Student: A tyrosine on one of the target's helices lies against the binder's CDR3 loop. The target is a lipoic acid-binding regulatory protein from Electrothrix, possibly just one domain, and the binder is a nanobody.

Target sequence: MNEKISPKSLKGCKPEIHYPCVWQYKIIGMKRQTVQAALSEKLGDAPYSLSESRTSKQGKYISLNLELTVHNEEQRLYLYSALTADPSIKLVL

Starting nanobody: QVQLQESGGGTVQPGGSLKLSCSAAPEIFSRFYSLGWFRQAPGQEREFVAGINREGTRTYYADSVKGRFTISRDNAMNAVYLQMNSVKAEDTAVYYCAAGFAFRVARRAEDYQYWGQGTQVTVSS

This is the structural model for those sequences.
Amino acid sequence: MNEKISPKSLKGCKPEIHYPCVWQYKIIGMKRQTVQAALSEKLGDAPYSLSESRTSKQGKYISLNLELTVHNEEQRLYLYSALTADPSIKLVL
Amino acid sequence: QVQLQESGGGTVQPGGSLKLSCSAAPEIFSRFYSLGWFRQAPGQEREFVAGINREGTRTYYADSVKGRFTISRDNAMNAVYLQMNSVKAEDTAVYYCAAGFAFRVARRAEDYQYWGQGTQVTVSS
């Protein structure tokens, strides 16, 4: 089975994650500014980088890469859950 | 299972001081990123009092306690403290220790995943 890391692609096999580590979330939203405001609310002064990777062909959605240090699995999963629950964010990969 | 324990509550006169403590097992305490104190007076909603990040470099206080209360953490002792000075009758409440994994000092109760049982502070003449 492949070793891709995602919430839905891993079944019975997980790679060992050594914390702290830099983690990447792929965020799909409508506007960069709205997503960035949501991130500022959740992350405060925590350092992170946010870069655009692609706008959809019709310009409706943008894909953003969020990178930051996570200190343990609970923090990593907490942020994933907080992002997926935010109404300004359509999808987190 | 409850993994946070508050202590130090009790009765104190107006203008007095009281120090609250909250501790957890070492293997659990090291995993928390943010720690905070909330309080709830009878008939009121639970409200944020103070919070501190993992490194102890960021602290936040509710306006009603700023300048009178100090939050601190001692990672070697696996504890967080709330020093309450110049207490007022309005500080009477059950005080709760809370811990979470948010990347910032969180002020909303839903950003905290673990909670203590609470300790009563009563300010009375």

Tutor: That tyrosine is Y78, numbering sequentially along each chain without an antibody scheme. The site also includes helical residues E41 to L43, E74 and Q75, strand residue L68, and loop residues G44 to A46, H71 and N72. All structures and outcomes here are computed, and none comes from an assay. Each variant is compared with the reference, the best design so far.

Student: What does R31L do in the binder's CDR1?

Tutor: It is predicted to impair binding. R31 forms a salt bridge with the target's E74 and a backbone hydrogen bond to N72. The variant has no reliable pose, but leucine cannot pair with a carboxylate, which suggests the lost charge matters.

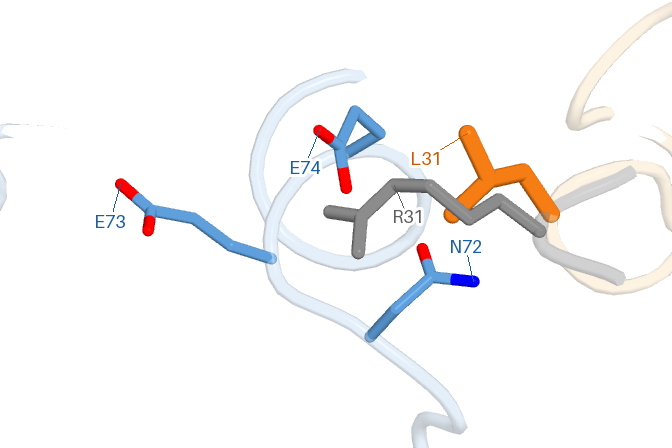
R31L near the target's N72, E73 and E74, with the old side chain gray, the new one orange and target residues blue. Only one of the repeated predictions is pictured each time, with dashes for its possible hydrogen bonds; a bond that most other predictions lack is treated as absent in the text.

Student: And F101T, in CDR3?

Tutor: This mutation is predicted to weaken binding. F101 rests against the target's E74 and Y78. Threonine's placement is uncertain, but such a short side chain probably cannot cover the same helix surface.

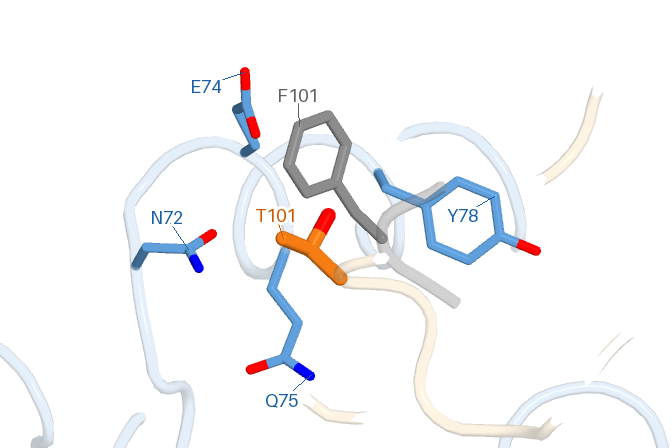
F101T with the target's N72, E74, Q75 and Y78.

Student: What about R31S/A102W/Q113T?

Tutor: Together they are predicted to diminish binding. Serine gives up the charge facing the target's E74, while the other mutations alter A102 and Q113, both of which touch its Y78. With three changes and no trustworthy pose, none can be singled out.

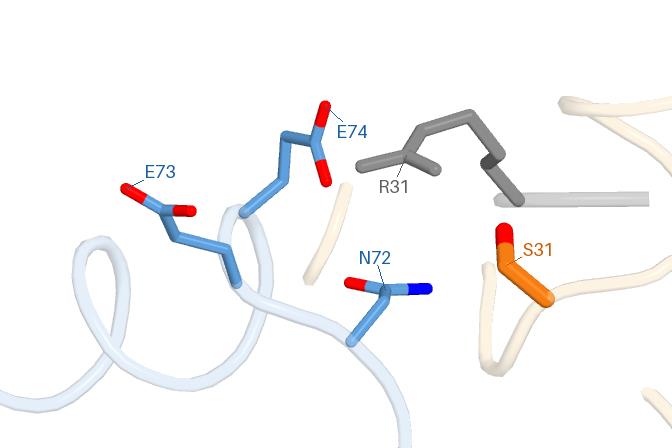
R31S near the target's N72, E73 and E74, with the variant overlaid on the reference pose.

Student: How does Y33E/F101N/F103Y fare?

Tutor: It is predicted to impair binding severely. The binder's Y33 only grazes the target's H71 and Q75, but F103 nestles among L43, L68, V70, Q75 and L79, a mostly hydrophobic patch. The new arrangement is unresolved. A hydroxyl in that patch, a missing ring at 101 and added negative charge could all contribute.

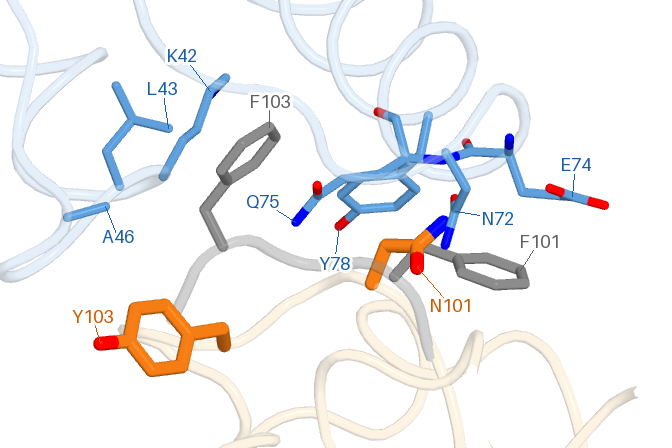
F103Y and F101N near the target's L43, E74, Q75 and Y78, overlaid on the reference pose.

Student: What if the only mutation is F103G?

Tutor: That is predicted to weaken binding, and no dependable pose emerges. Glycine leaves no side chain to bury against the target's leucines and may also loosen CDR3.

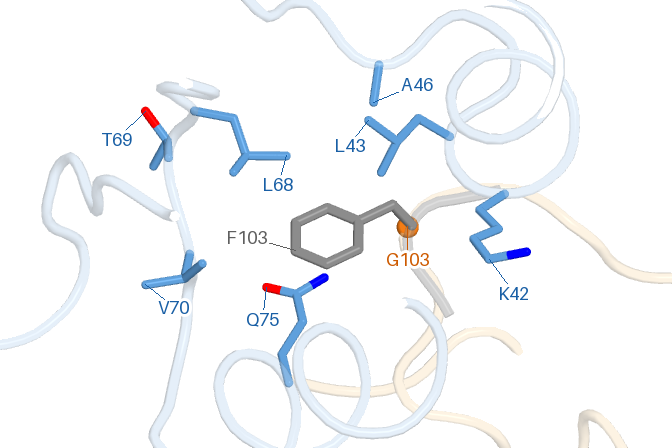
F103G near the target's L43, L68, V70 and Q75, overlaid on the reference pose.

Student: How about R31Y/Y33F/R104Y?

Tutor: The combination is predicted to diminish binding. The binder's R104 hydrogen-bonds to the backbone of the target's E41 and lies along K42, L43 and G44. Removing two arginines from an acidic site may be costly, though the pose is uncertain and Y33 loses its hydroxyl too.

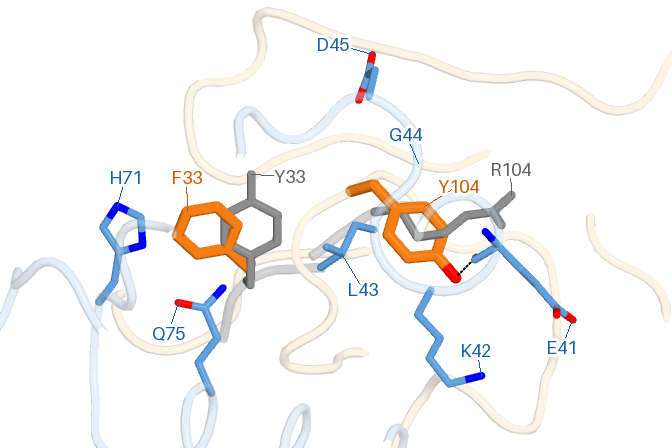
R104Y and Y33F with the target's E41 to D45, H71 and Q75.

Student: What happens with F101D?

Tutor: Aspartate here is predicted to impair binding. Its contacts cannot be assigned, but like threonine it lacks the ring that covers the target's E74 and Y78. Its charge may also repel E74.

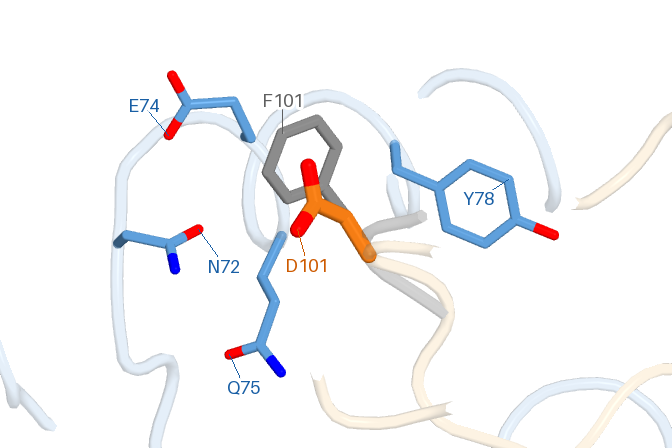
F101D with the target's N72, E74, Q75 and Y78.

Student: And Q113D, at the end of CDR3?

Tutor: It is predicted to weaken binding. Q113 leans on the target's Y78, and a shorter, charged side chain may suit that ring less well. Without a credible pose, this remains an inference.

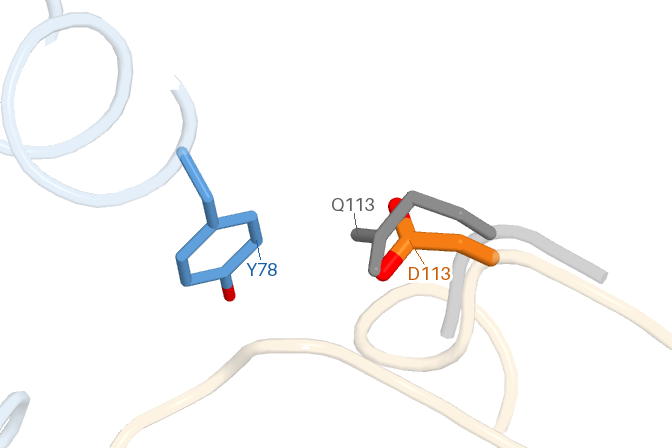
Q113D beside the target's Y78.

Student: What comes of R31Y/R54K/F103Y?

Tutor: This variant is predicted to diminish binding. It removes the charge opposite the target's E74, replaces the CDR2 arginine touching H71, and adds a hydroxyl at the hydrophobic patch. It settles into no clear pose, and the effects cannot be separated.

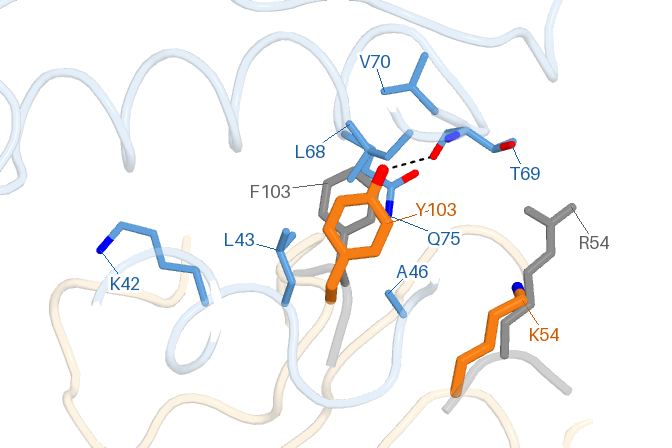
F103Y and R54K with the target's L43, L68, V70 and Q75.

Student: What does S34T do in CDR1?

Tutor: S34T is predicted to improve binding and becomes the reference. Neither serine nor threonine touches the target consistently, and the binder's F103 loses contact with the target's V70, so contacts do not explain the gain. The extra methyl might help settle the nanobody's loops.

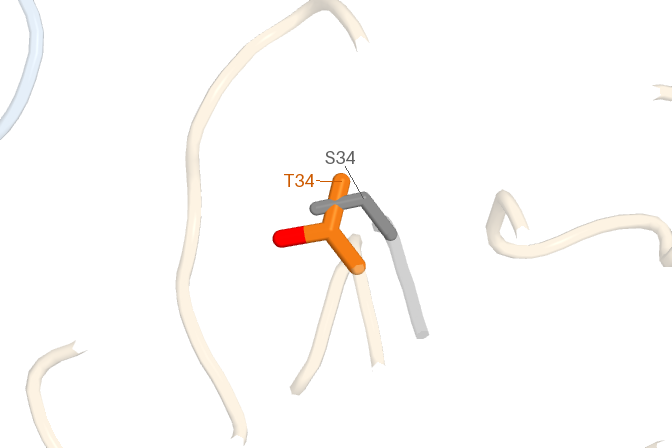
S34T, with no target residue close enough to be drawn.

Student: And I28R in the same loop?

Tutor: It is predicted to impair binding, so the S34T design stays. Neither residue makes lasting contact with the target, and the binder's R54 actually gains packing on the target's H71. Perhaps isoleucine supports CDR1 from within the nanobody.

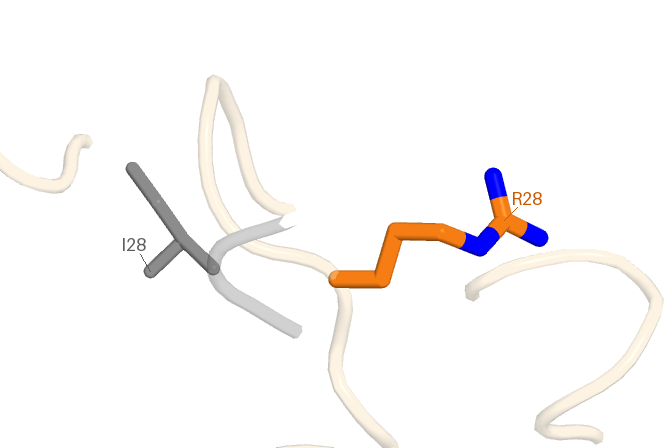
I28R with the old binder overlaid on the new pose and no target residue near enough to draw.

Student: What about R31Y/F101L/R104K?

Tutor: These mutations are predicted to weaken binding. In this reference, F101 covers the target's E74, Q75 and Y78. Leucine offers less surface, lysine has fewer hydrogen-bond donors than R104, and tyrosine cannot form R31's salt bridge. Any could matter, since the pose is unresolved.

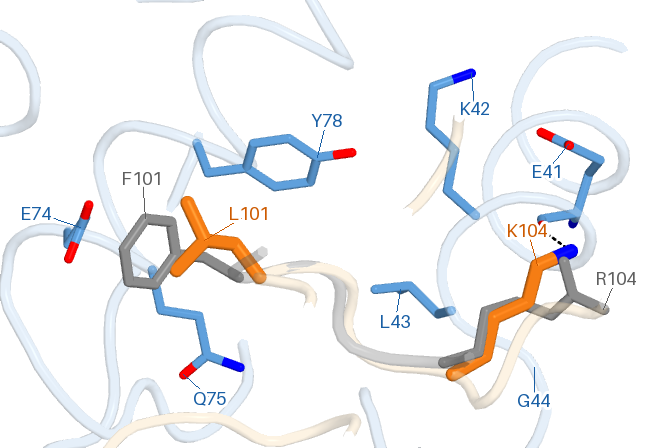
R104K and F101L with the target's E41 to G44, E74, Q75 and Y78.

Student: How does A102F do?

Tutor: Phenylalanine is predicted to diminish binding, with no convincing pose. A102 already touches the target's Y78, so there may be little room for a ring. The earlier variant containing A102W fits that reading.

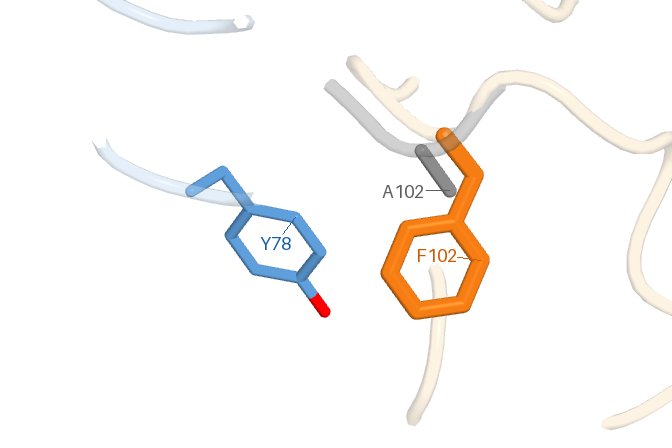
A102F beside the target's Y78.

Student: What about F103L?

Tutor: It is predicted to strengthen binding, and it joins S34T in the reference. Here F103 contacts the target's L43, A46, L68, Q75 and L79, whereas leucine keeps only A46 and Q75. The binder's Y33 also stops packing on Q75, but F101 gains a backbone hydrogen bond to it. Leucine may let CDR3 seat better while still supplying the hydrophobic bulk that glycine lacks.

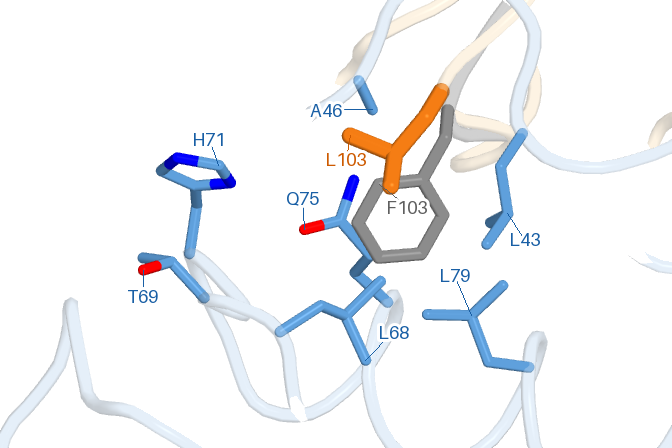
F103L with the target's L43, A46, L68, Q75 and L79.

Student: And L103V from there?

Tutor: Valine is predicted to weaken binding sharply, so leucine stays. V103 touches the target's L43, L68 and Q75 but leaves A46. The binder's Y33 and R58 gain packing on Q75 and D45, respectively. However, two hydrogen bonds disappear, from Y33 to the target's H71 and the backbone bond between F101 and Q75. Branching next to the backbone may shift the loop, and the extra packing apparently does not compensate.

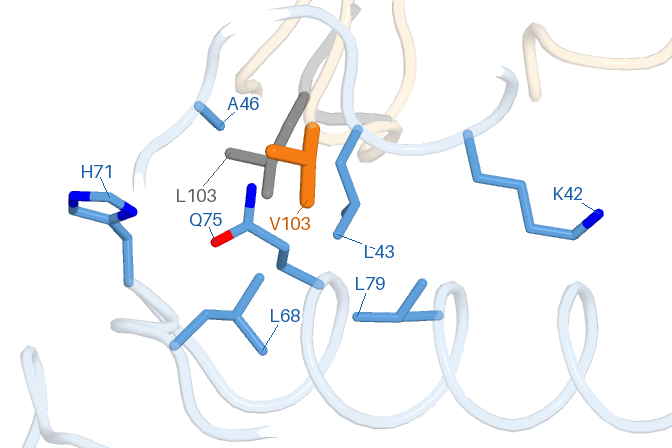
L103V with the target's L43, A46, L68, H71 and Q75.

Student: What does I28R do in this reference?

Tutor: Here it is predicted to impair binding greatly, and the pose becomes unreliable. I28 still has no stable target contact, so the interface offers no direct explanation. A structural role in CDR1 would fit both results.

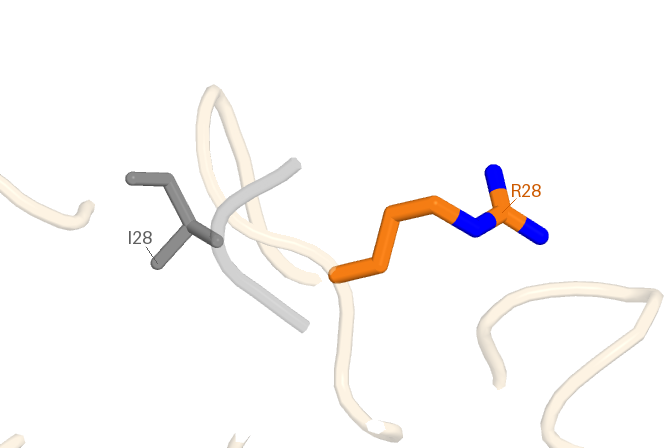
I28R overlaid on the reference pose, with no target residue near enough to draw.

Student: How about R31Q?

Tutor: Glutamine is predicted to diminish binding substantially. The complex cannot be placed with confidence, but glutamine can donate hydrogen bonds and still cannot make a salt bridge to the target's E74. Together with R31L, this suggests that the position needs arginine's charge or reach.

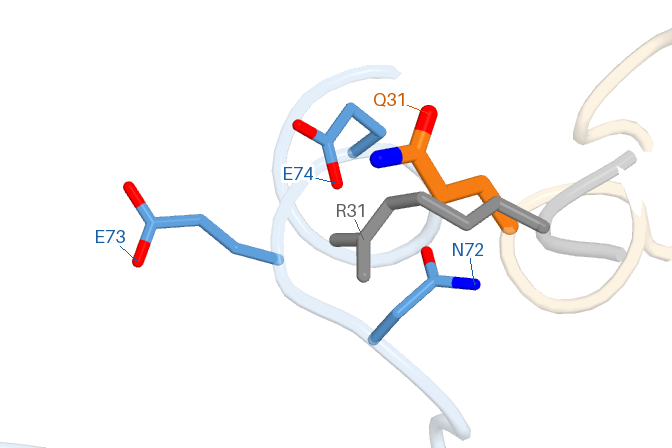
R31Q with the target's N72, E73 and E74.

Student: What does D111E do in CDR3?

Tutor: It is predicted to boost binding and is carried forward. D111 hydrogen-bonds to the target's Y78 in the reference, whereas the longer glutamate only brushes it. The contacts do not account for the gain, though that bond seems dispensable.

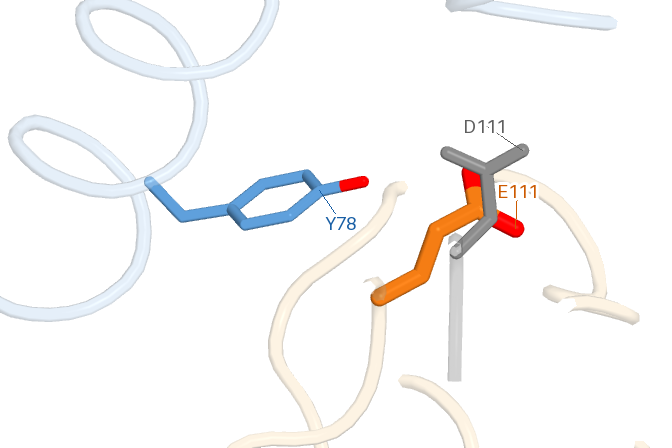
D111E beside the target's Y78.

Student: And L35M/E55D/R58K?

Tutor: The set is predicted to improve binding and becomes the reference. In CDR2, K58 keeps the salt bridge that R58 makes with the target's D45. Binder positions 35 and 55 have no persistent target contact before or after. The source of the gain is unclear, and no single mutation can take credit.

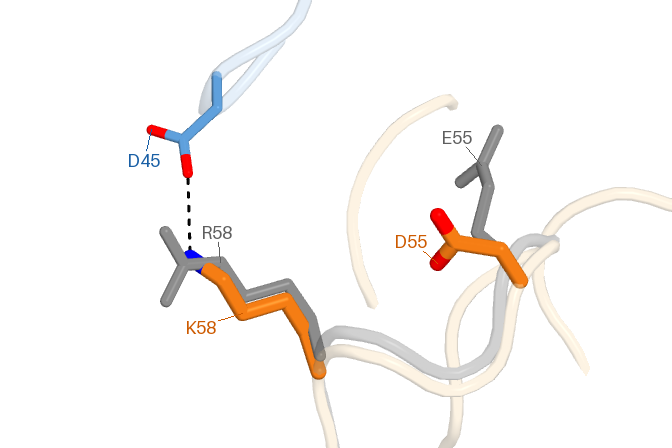
R58K and E55D with the target's D45.

Student: Which design is best overall?

Tutor: The one carrying S34T/L35M/E55D/R58K/F103L/D111E. It is predicted to bind far better than the starting nanobody, and its interface is modelled with confidence.

Final nanobody: QVQLQESGGGTVQPGGSLKLSCSAAPEIFSRFYTMGWFRQAPGQEREFVAGINRDGTKTYYADSVKGRFTISRDNAMNAVYLQMNSVKAEDTAVYYCAAGFALRVARRAEEYQYWGQGTQVTVSS

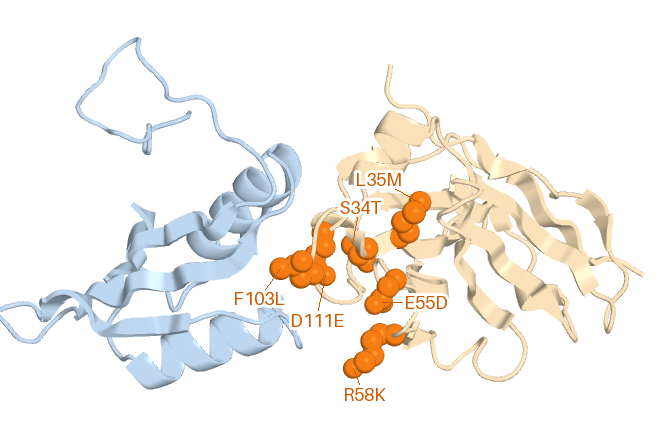
The whole final complex, with the target pale blue, the binder pale orange and side chains that differ from the start as orange spheres.

Student: So what does this target want from a binder?

Tutor: The predictions favor positive charges facing its acidic residues. Binder R31 pairs with E74, lysine or arginine at 58 with D45, and R104 with E41 in the final design. Single mutations support only R31 directly.

Around the target's Y78, they favor an aromatic F101, a small A102 and a neutral Q113. At binder position 103, leucine against the target's A46 and Q75 does best, followed by phenylalanine. Hydrogen bonds from the binder's Y33 to H71, and the backbone bond between its F101 and Q75, look worth preserving. T34 and E111 are also favored, despite little or no target contact.

The changes to avoid, on these predictions, are neutral residues at 31, short polar ones at 101, bulky rings at 102, glycine or valine at 103, aspartate at 113, and arginine in place of I28.